Minibinder variants against Thioredoxin domain-containing protein 8

Target, Thioredoxin domain-containing protein 8: MVEILKDMNEFKTFLQAAGHKLVVVEFSAKWCGPCQRMYPIFHAMSLQYQNVFFANVDVDASPDLAESCHIRAIPTFQMFKKKEKVNLFSRIKRIICCYRSGFVVKQIYEFCGADGKKLEEKIKQLM

Starting binder: GLTYEQRRELILDLFDAMRRHRRAAERSSGRDREYLQRQYREAKALAERVLDENDREARARAAQ

Backbone model:
Amino acid sequence: MVEILKDMNEFKTFLQAAGHKLVVVEFSAKWCGPCQRMYPIFHAMSLQYQNVFFANVDVDASPDLAESCHIRAIPTFQMFKKKEKVNLFSRIKRIICCYRSGFVVKQIYEFCGADGKKLEEKIKQLM
Amino acid sequence: GLTYEQRRELILDLFDAMRRHRRAAERSSGRDREYLQRQYREAKALAERVLDENDREARARAAQ
């Protein structure tokens, strides 16, 4: 299933809900021909890869969110995953022992263009 | 005509222009706002055409 994200709060909540699973976010617009061509492909992947979280942001409906994500072309696909901060914390020791988790959600990949083969290859690689 | 790479650069510029005109229109009223909204729509229309053209070329290259 593809979740529609409308603002930064929904975006962060969606990333948090995914836990350790891969998150793929498509940025698109209704007037964008290549985006329309990707729509059935992206939705099919969301049904095939049920262990991956899929979302869409409409850059016209949510322009501030798109700007915050630094979108400069469409379609753009950004991929996120929870990552451990092991190296940072091992060097700093326990001086900042108030740190609550040890994980951050990081953008691990991005590409622009309506390339379904590339998208699926990266999902398989990074899931 | 423009090359594939020149169209990619143009798309980036058009997105920047769309953002700038939208922001400026939000701060404007009356005739100024109408002008800026028109500039936004014109940039979007061109971006739509350039995106389609580059997608067609990318697909043609993949088929070779």
């Amino acid at each position: 299933m593809v979740e529609i994200l409308k603002d930064m709060n929904e975006f962060k909540t969606f990333l948090q809900a995914a836990g350790h699973k891969l998150v793929v976010v498509e940025f698109s617009a209704k007037w964008c021909g290549p985006c329309q061509r990707m729509y059935p492909i992206f939705h099919a992947m969301s049904l095939q890869y049920q262990n991956v979280f899929f979302a869409n942001v409409d850059v016209d409906a949510s322009p501030d969110l798109a700007e915050s994500c630094h979108i400069r072309a469409i379609p753009t696909f950004q991929m996120f995953k929870k990552k451990e901060k092991v190296n940072l914390f091992s060097r700093i020791k326990r001086i900042i022992c108030c740190y609550r988790s040890g994980f951050v959600v990081k953008q691990i990949y991005e590409f622009c263009g309506a390339d379904g083969k590339k998208l699926e290859e990266k999902i398989k690689q990074l899931m | 005509g423009l090359t594939y790479e020149q169209r990619r650069e143009l798309i980036l510029d058009l997105f920047d222009a769309m953002r700038r005109h939208r922001r400026a229109a939000e701060r404007s009223s009356g005739r100024d706002r109408e002008y800026l909204q028109r500039q936004y729509r014109e940039a979007k229309a061109l971006a739509e055409r350039v995106l389609d053209e580059n997608d067609r070329e990318a697909r043609a290259r993949a088929a070779q």

All structures and binding effects described here were computed, not measured.

1. With the starting binder as the baseline, the first candidate made two replacements in helix 1: F to Q at position 15 and M to L at position 18. F15 had rested against target W31, R72, A73 and I74, and M18 against W31. The variant was predicted to lose much of its affinity. No reliable complex emerged. Losing the aromatic ring was a plausible cause, though the two effects could not be separated.

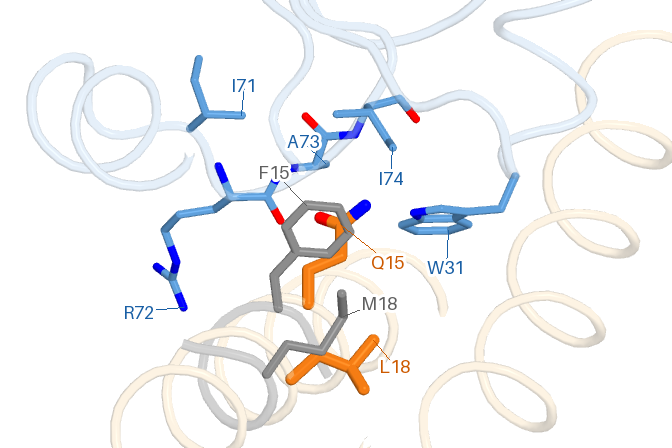
F to Q at position 15 and M to L at position 18, overlaid on the baseline pose near target W31 and I71 to I74, with old side chains gray, new ones orange and target residues blue. Throughout, dashed lines are the polar contacts of just the one model drawn; a bond that most other predictions lack is treated as absent in the text.

2. In helix 2, A to M at position 47 accompanied D to Q at position 55. A47 had touched target W31, while D55 had met target P34 and formed a salt bridge with R37. The pair, compared with the baseline, was predicted to reduce affinity sharply. The binding geometry was uncertain, so crowding by methionine and loss of the salt bridge both remained possible causes.

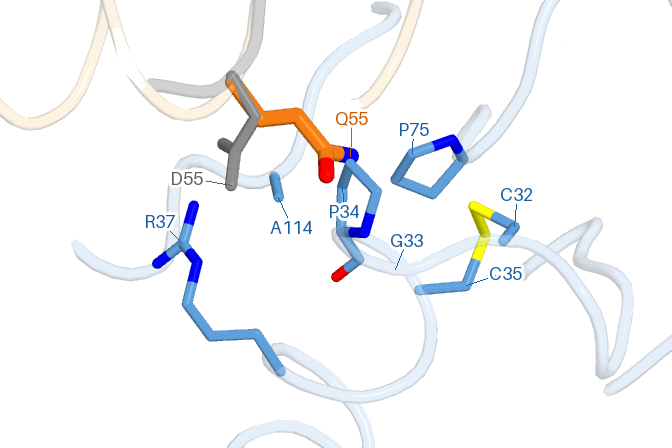
D to Q at position 55, overlaid on the baseline pose near target P34 and R37.

3. K to I at position 44 replaced a helix 2 lysine that had lain against target W31 and paired with target D60. Carrying I44, the binder was expected to attach far less firmly. It could not be placed reliably. Lysine offers a long hydrocarbon stem and a charged tip, and this site probably used both.

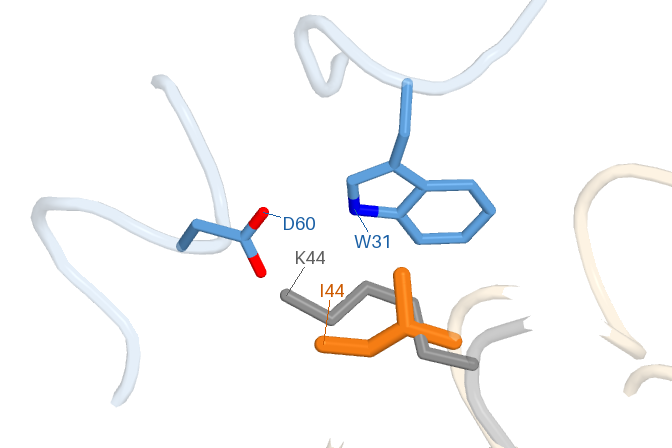
K to I at position 44, overlaid on the baseline pose beside target W31 and D60.

4. F to I at position 15 changed only the residue that had contacted target W31, R72, A73 and I74. The prediction for I15: a much worse binder. No dependable pose was found. Isoleucine is also hydrophobic, which suggested that the breadth or flatness of the ring mattered.

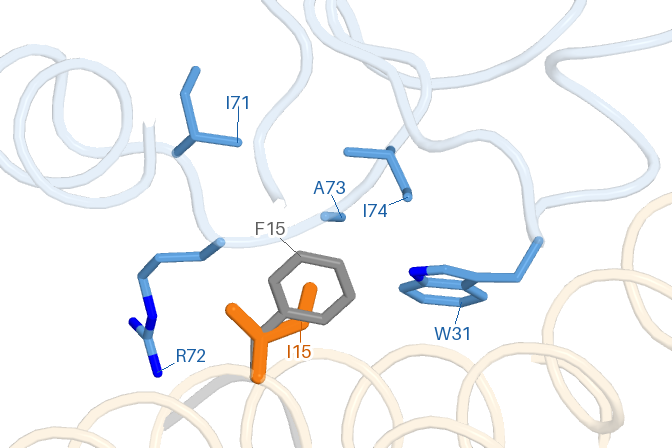
F to I at position 15, overlaid on the baseline pose near target W31 and I71 to I74.

5. L to I at position 51 moved the branch point of a helix 2 side chain that had nestled against target W31, P34 and I74. The I51 variant was predicted to lose a great deal of affinity. Its placement was unresolved, and the contacts did not explain so large an effect.

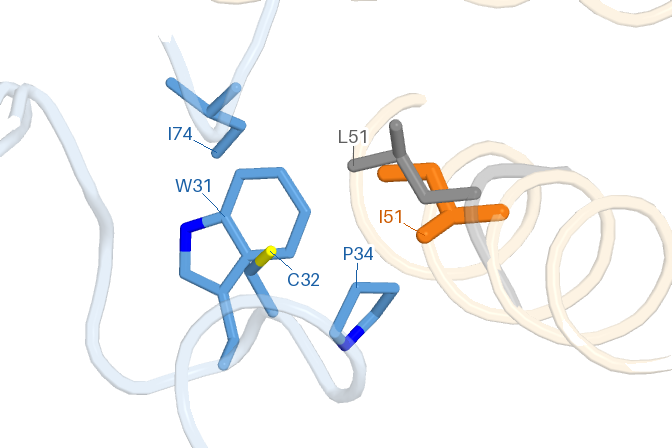
L to I at position 51, with target W31, C32, P34 and I74.

6. R to N at position 19 came with E to R at position 48. R19, in helix 1, had formed a salt bridge with target E67, and E48, in helix 2, had leaned on target W31. Together, compared with the baseline, they were predicted to enhance affinity. N19 still touched E67 without the charge pair, and R48 added a hydrogen bond to the W31 backbone. Elsewhere, binder M18 left target W31, binder L51 left target P34, and binder E26 neared the like-charged target D64. The hydrogen bond may have helped, but neither replacement could be credited alone. This candidate became the baseline.

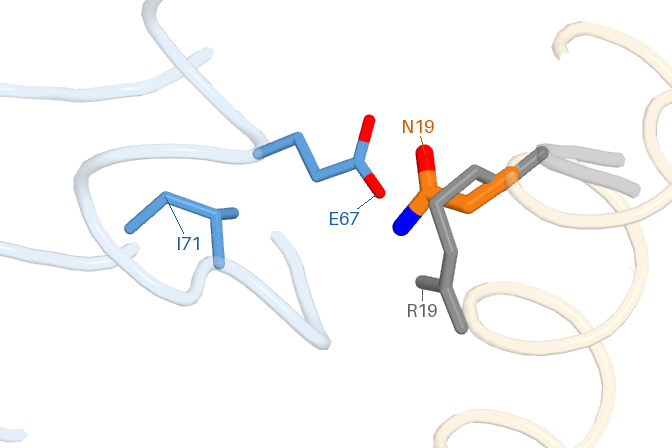
R to N at position 19, with target E67 and I71.

7. D to E at position 16 lengthened a helix 1 acid that had paired with target R72. Carrying E16, the binder was expected to hold the target much less firmly. The salt bridge persisted, so the contacts left the loss unexplained. Negative charge alone was apparently insufficient.

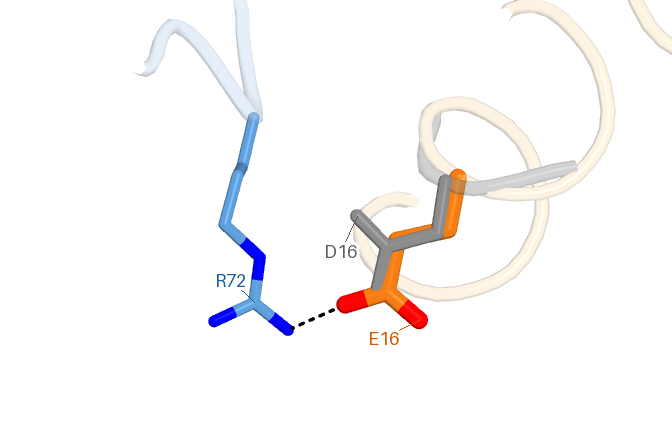
D to E at position 16, beside target R72.

8. This candidate combined D to A at position 13 with L to P at position 51. D13, in helix 1, had only grazed target R72, whereas L51 had sat against target W31 and I74. The computed outcome: a far worse binder. No trustworthy complex was obtained. Proline lacks the backbone hydrogen needed for helical bonding and may have distorted helix 2, although A13 could also have contributed.

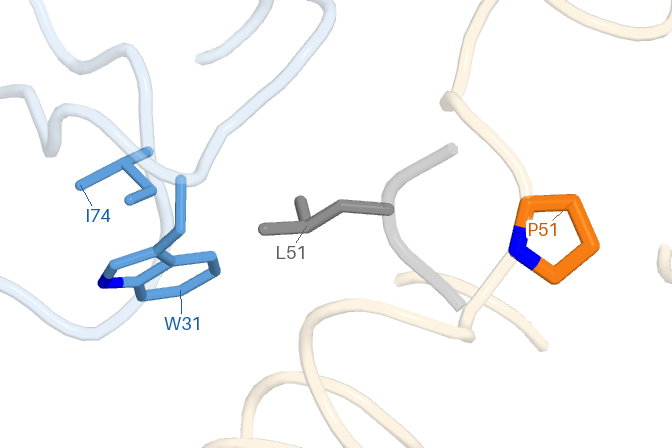
L to P at position 51, overlaid on the baseline pose near target W31 and I74.

9. F to I at position 15 was paired with R to Q at position 48. In this baseline, F15 had covered target R72, A73 and I74, and R48 had touched target W31 and hydrogen-bonded to its backbone. The double variant was predicted to lose affinity heavily. Its pose was uncertain. Candidate 4 made the missing ring the likelier cause.

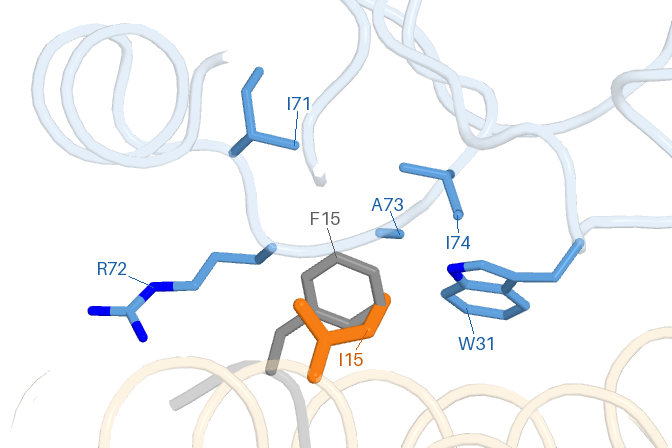
F to I at position 15, with target W31 and I71 to I74.

10. R to Q at position 23 accompanied D to A at position 55. R23, in helix 1, had formed salt bridges with target D64 and E67, while D55 had touched target P34 and paired with R37. These replacements, compared with the baseline, were predicted to reduce affinity greatly. No clear binding mode emerged. Removing complementary charges from both helices was a likely reason, with the share of each unknown.

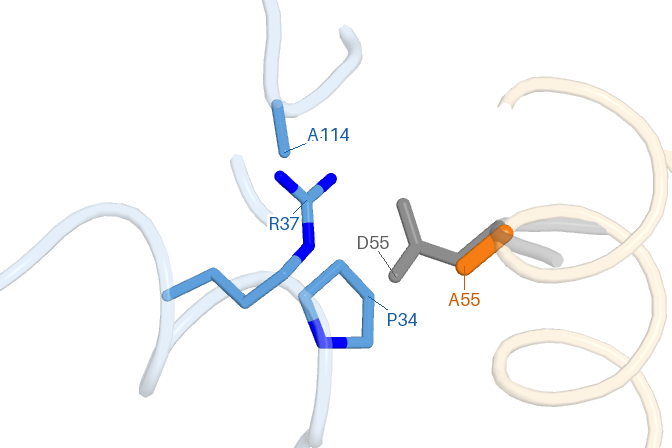
D to A at position 55, overlaid on the baseline pose near target P34, R37 and A114.

11. I to V at position 11 came with R to A at position 59. I11, in helix 1, had contacted target A73, and R59, in helix 2, had lain against target R37 despite their like charges. Carrying both replacements, the binder was expected to attach less firmly. V11 still reached A73, but A59 made no lasting contact. Reduced packing at either position may have outweighed any relief from repulsion.

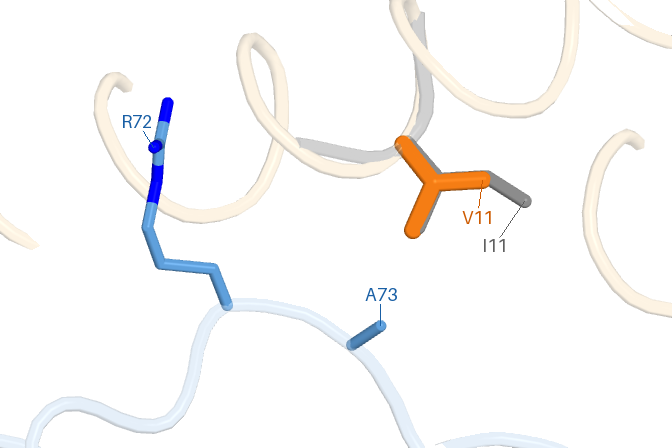
I to V at position 11, with target R72 and A73.

12. N to R at position 19 was combined with R to E at position 23. N19 had touched target E67, and R23 had paired with target D64 and E67. The modelled result: a much worse binder. R19 found no stable partner, and E23 put a negative charge near E67. Binder M18 regained target W31, but binder D16 and R22 lost their salt bridges. Repulsion from the acidic target helix was a reasonable explanation, though E23 was not tested alone.

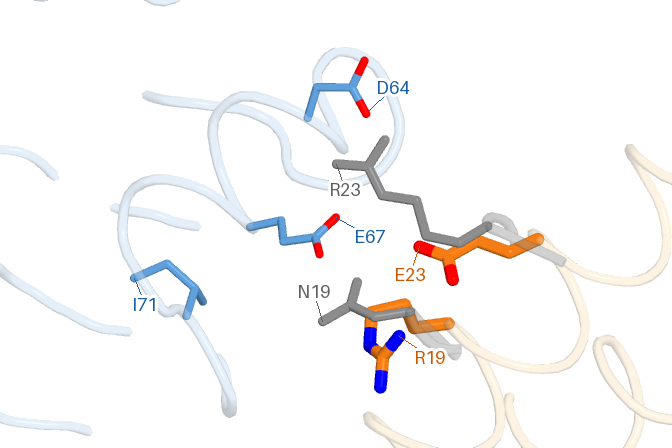
N to R at position 19 and R to E at position 23, with target D64, E67 and I71.

13. I to Y at position 11 put a large aromatic residue where isoleucine had met target A73. The Y11 variant was predicted to keep roughly the affinity of the baseline. Tyrosine retained that contact and hydrogen-bonded to the backbone of target I74, while binder M18 and L51 gained packing. However, binder L12 and D16 lost their interactions with target R72, and binder N19 left target E67. Gains and losses seemed to cancel, and I11 was kept.

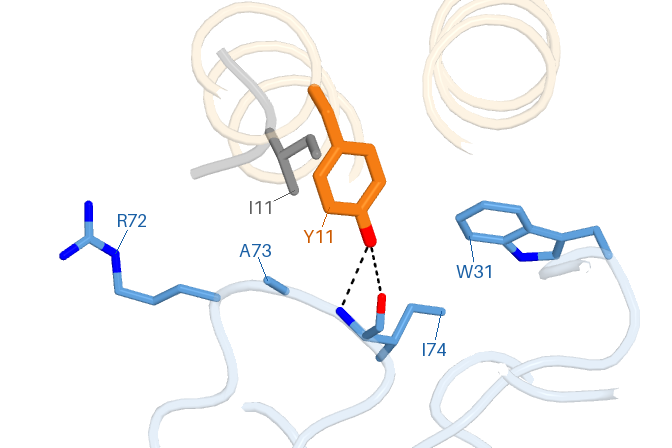
I to Y at position 11, with target W31, R72, A73 and I74.

14. R to Q at position 48, now alone, neutralized the residue that had rested on target W31 and bonded to its backbone. Q48, compared with the baseline, was predicted to leave affinity about the same. Glutamine made both interactions, suggesting that a hydrogen-bond donor sufficed without a positive charge. The baseline retained R48.

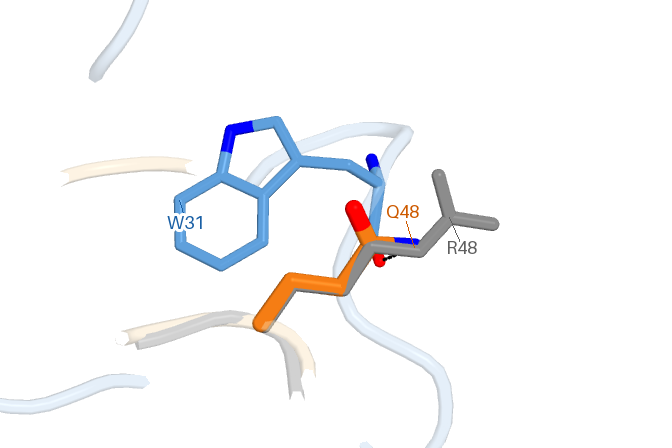
R to Q at position 48, beside target W31.

15. D to E at position 55 extended the acid that had touched target P34 and paired with target R37. Carrying E55, the binder was expected to attach far less firmly. Its position on the target was not established. Since the charge was unchanged, the site probably depended on the shorter reach of aspartate.

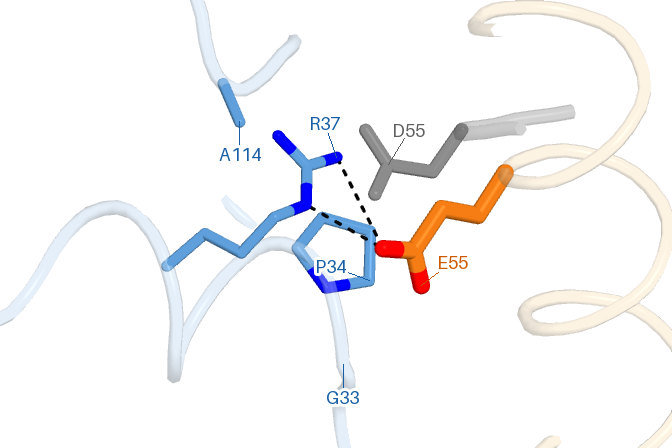
D to E at position 55, with target G33, P34, R37 and A114.

16. D to Q at position 16 put a neutral amide in place of the salt-bridge partner of target R72. The prediction for Q16: a far worse binder. No convincing pose resulted. Glutamine and the glutamate of candidate 7 are both longer than aspartate, so length may have mattered, apart from any cost of losing the charge.

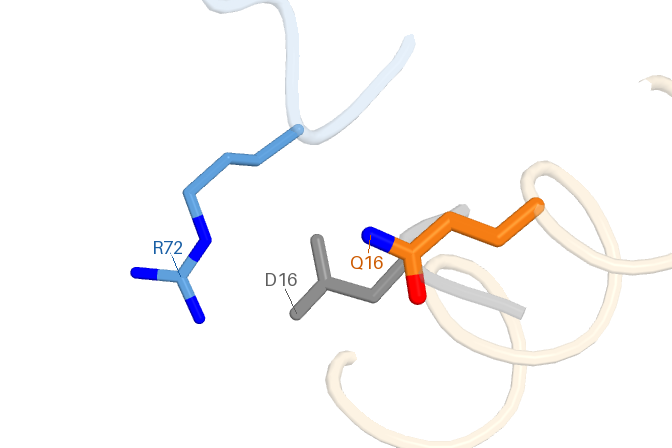
D to Q at position 16, beside target R72.

17. L to A at position 12 shortened a helix 1 side chain that had pressed against target R72. The A12 variant was predicted to gain substantially in affinity. Alanine still touched R72, and neighboring binder D13 now formed a salt bridge with it. Removing bulk probably let the arginine settle near both binder D13 and D16. This candidate became the baseline.

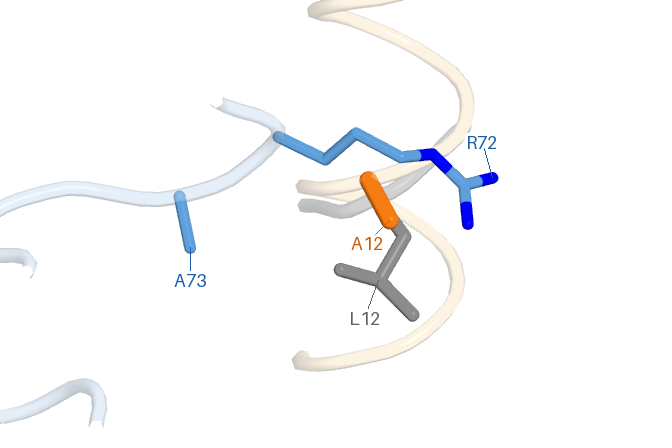
L to A at position 12, with target R72 and A73.

18. L to I at position 51 was made in a binder now carrying A12, N19 and R48, where L51 had contacted target C32, P34 and I74. I51, compared with the baseline, was predicted to enhance affinity. It lay against target W31, P34 and I74, while binder F15 lost contact with W31. The same replacement had fared very poorly in candidate 5, so the intervening changes may have altered how the helix sat, though the contacts did not show how. I51 was carried forward.

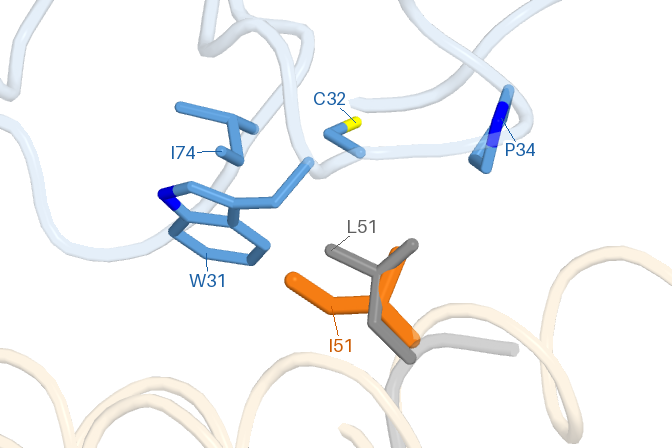
L to I at position 51, with target W31, C32, P34 and I74.

Candidate 18 was the best design overall, with a confidently modelled interface and far better predicted binding than the start. It carried L to A at position 12, R to N at position 19, E to R at position 48 and L to I at position 51.

Final binder: GLTYEQRRELIADLFDAMNRHRRAAERSSGRDREYLQRQYREAKALARRVIDENDREARARAAQ

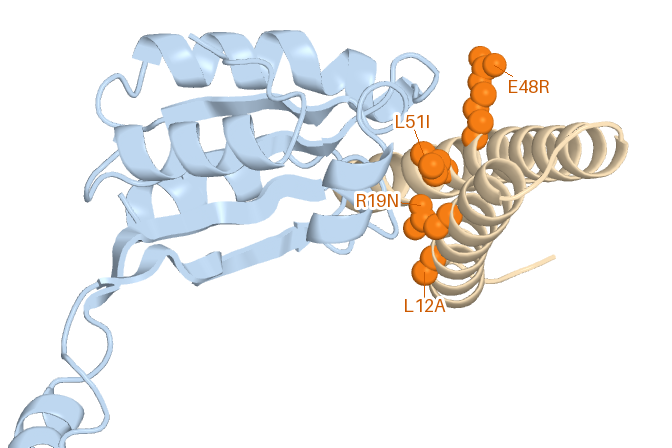
The whole final complex, with the target pale blue, the binder pale orange and the side chains that differ from the start as orange spheres.

For this target, the predictions favored a hydrophobic center bordered by complementary charges. At the center, binder F15 supplied an aromatic ring against target I71 to I74, and position 51 supplied an aliphatic side chain near target W31, P34 and I74. Whether leucine or isoleucine served better there depended on the rest of the binder. Position 11 accepted isoleucine or tyrosine against target A73, and position 48 accepted arginine or glutamine as a donor to the target W31 backbone.

Around that center, the favored designs placed binder D13 and D16 at target R72 with a small residue at position 12, binder K44 at target D60, and binder D55 at target R37. Binder R22 and R23 faced target D64 and E67, while position 19 could be neutral. The predictions argued against losing the ring at 15, replacing the lysine at 44 with isoleucine, or lengthening the aspartates at 16 and 55. On the weaker evidence of paired replacements, they also disfavored an acid at 23, proline at 51, and shortening positions 11 and 59 together.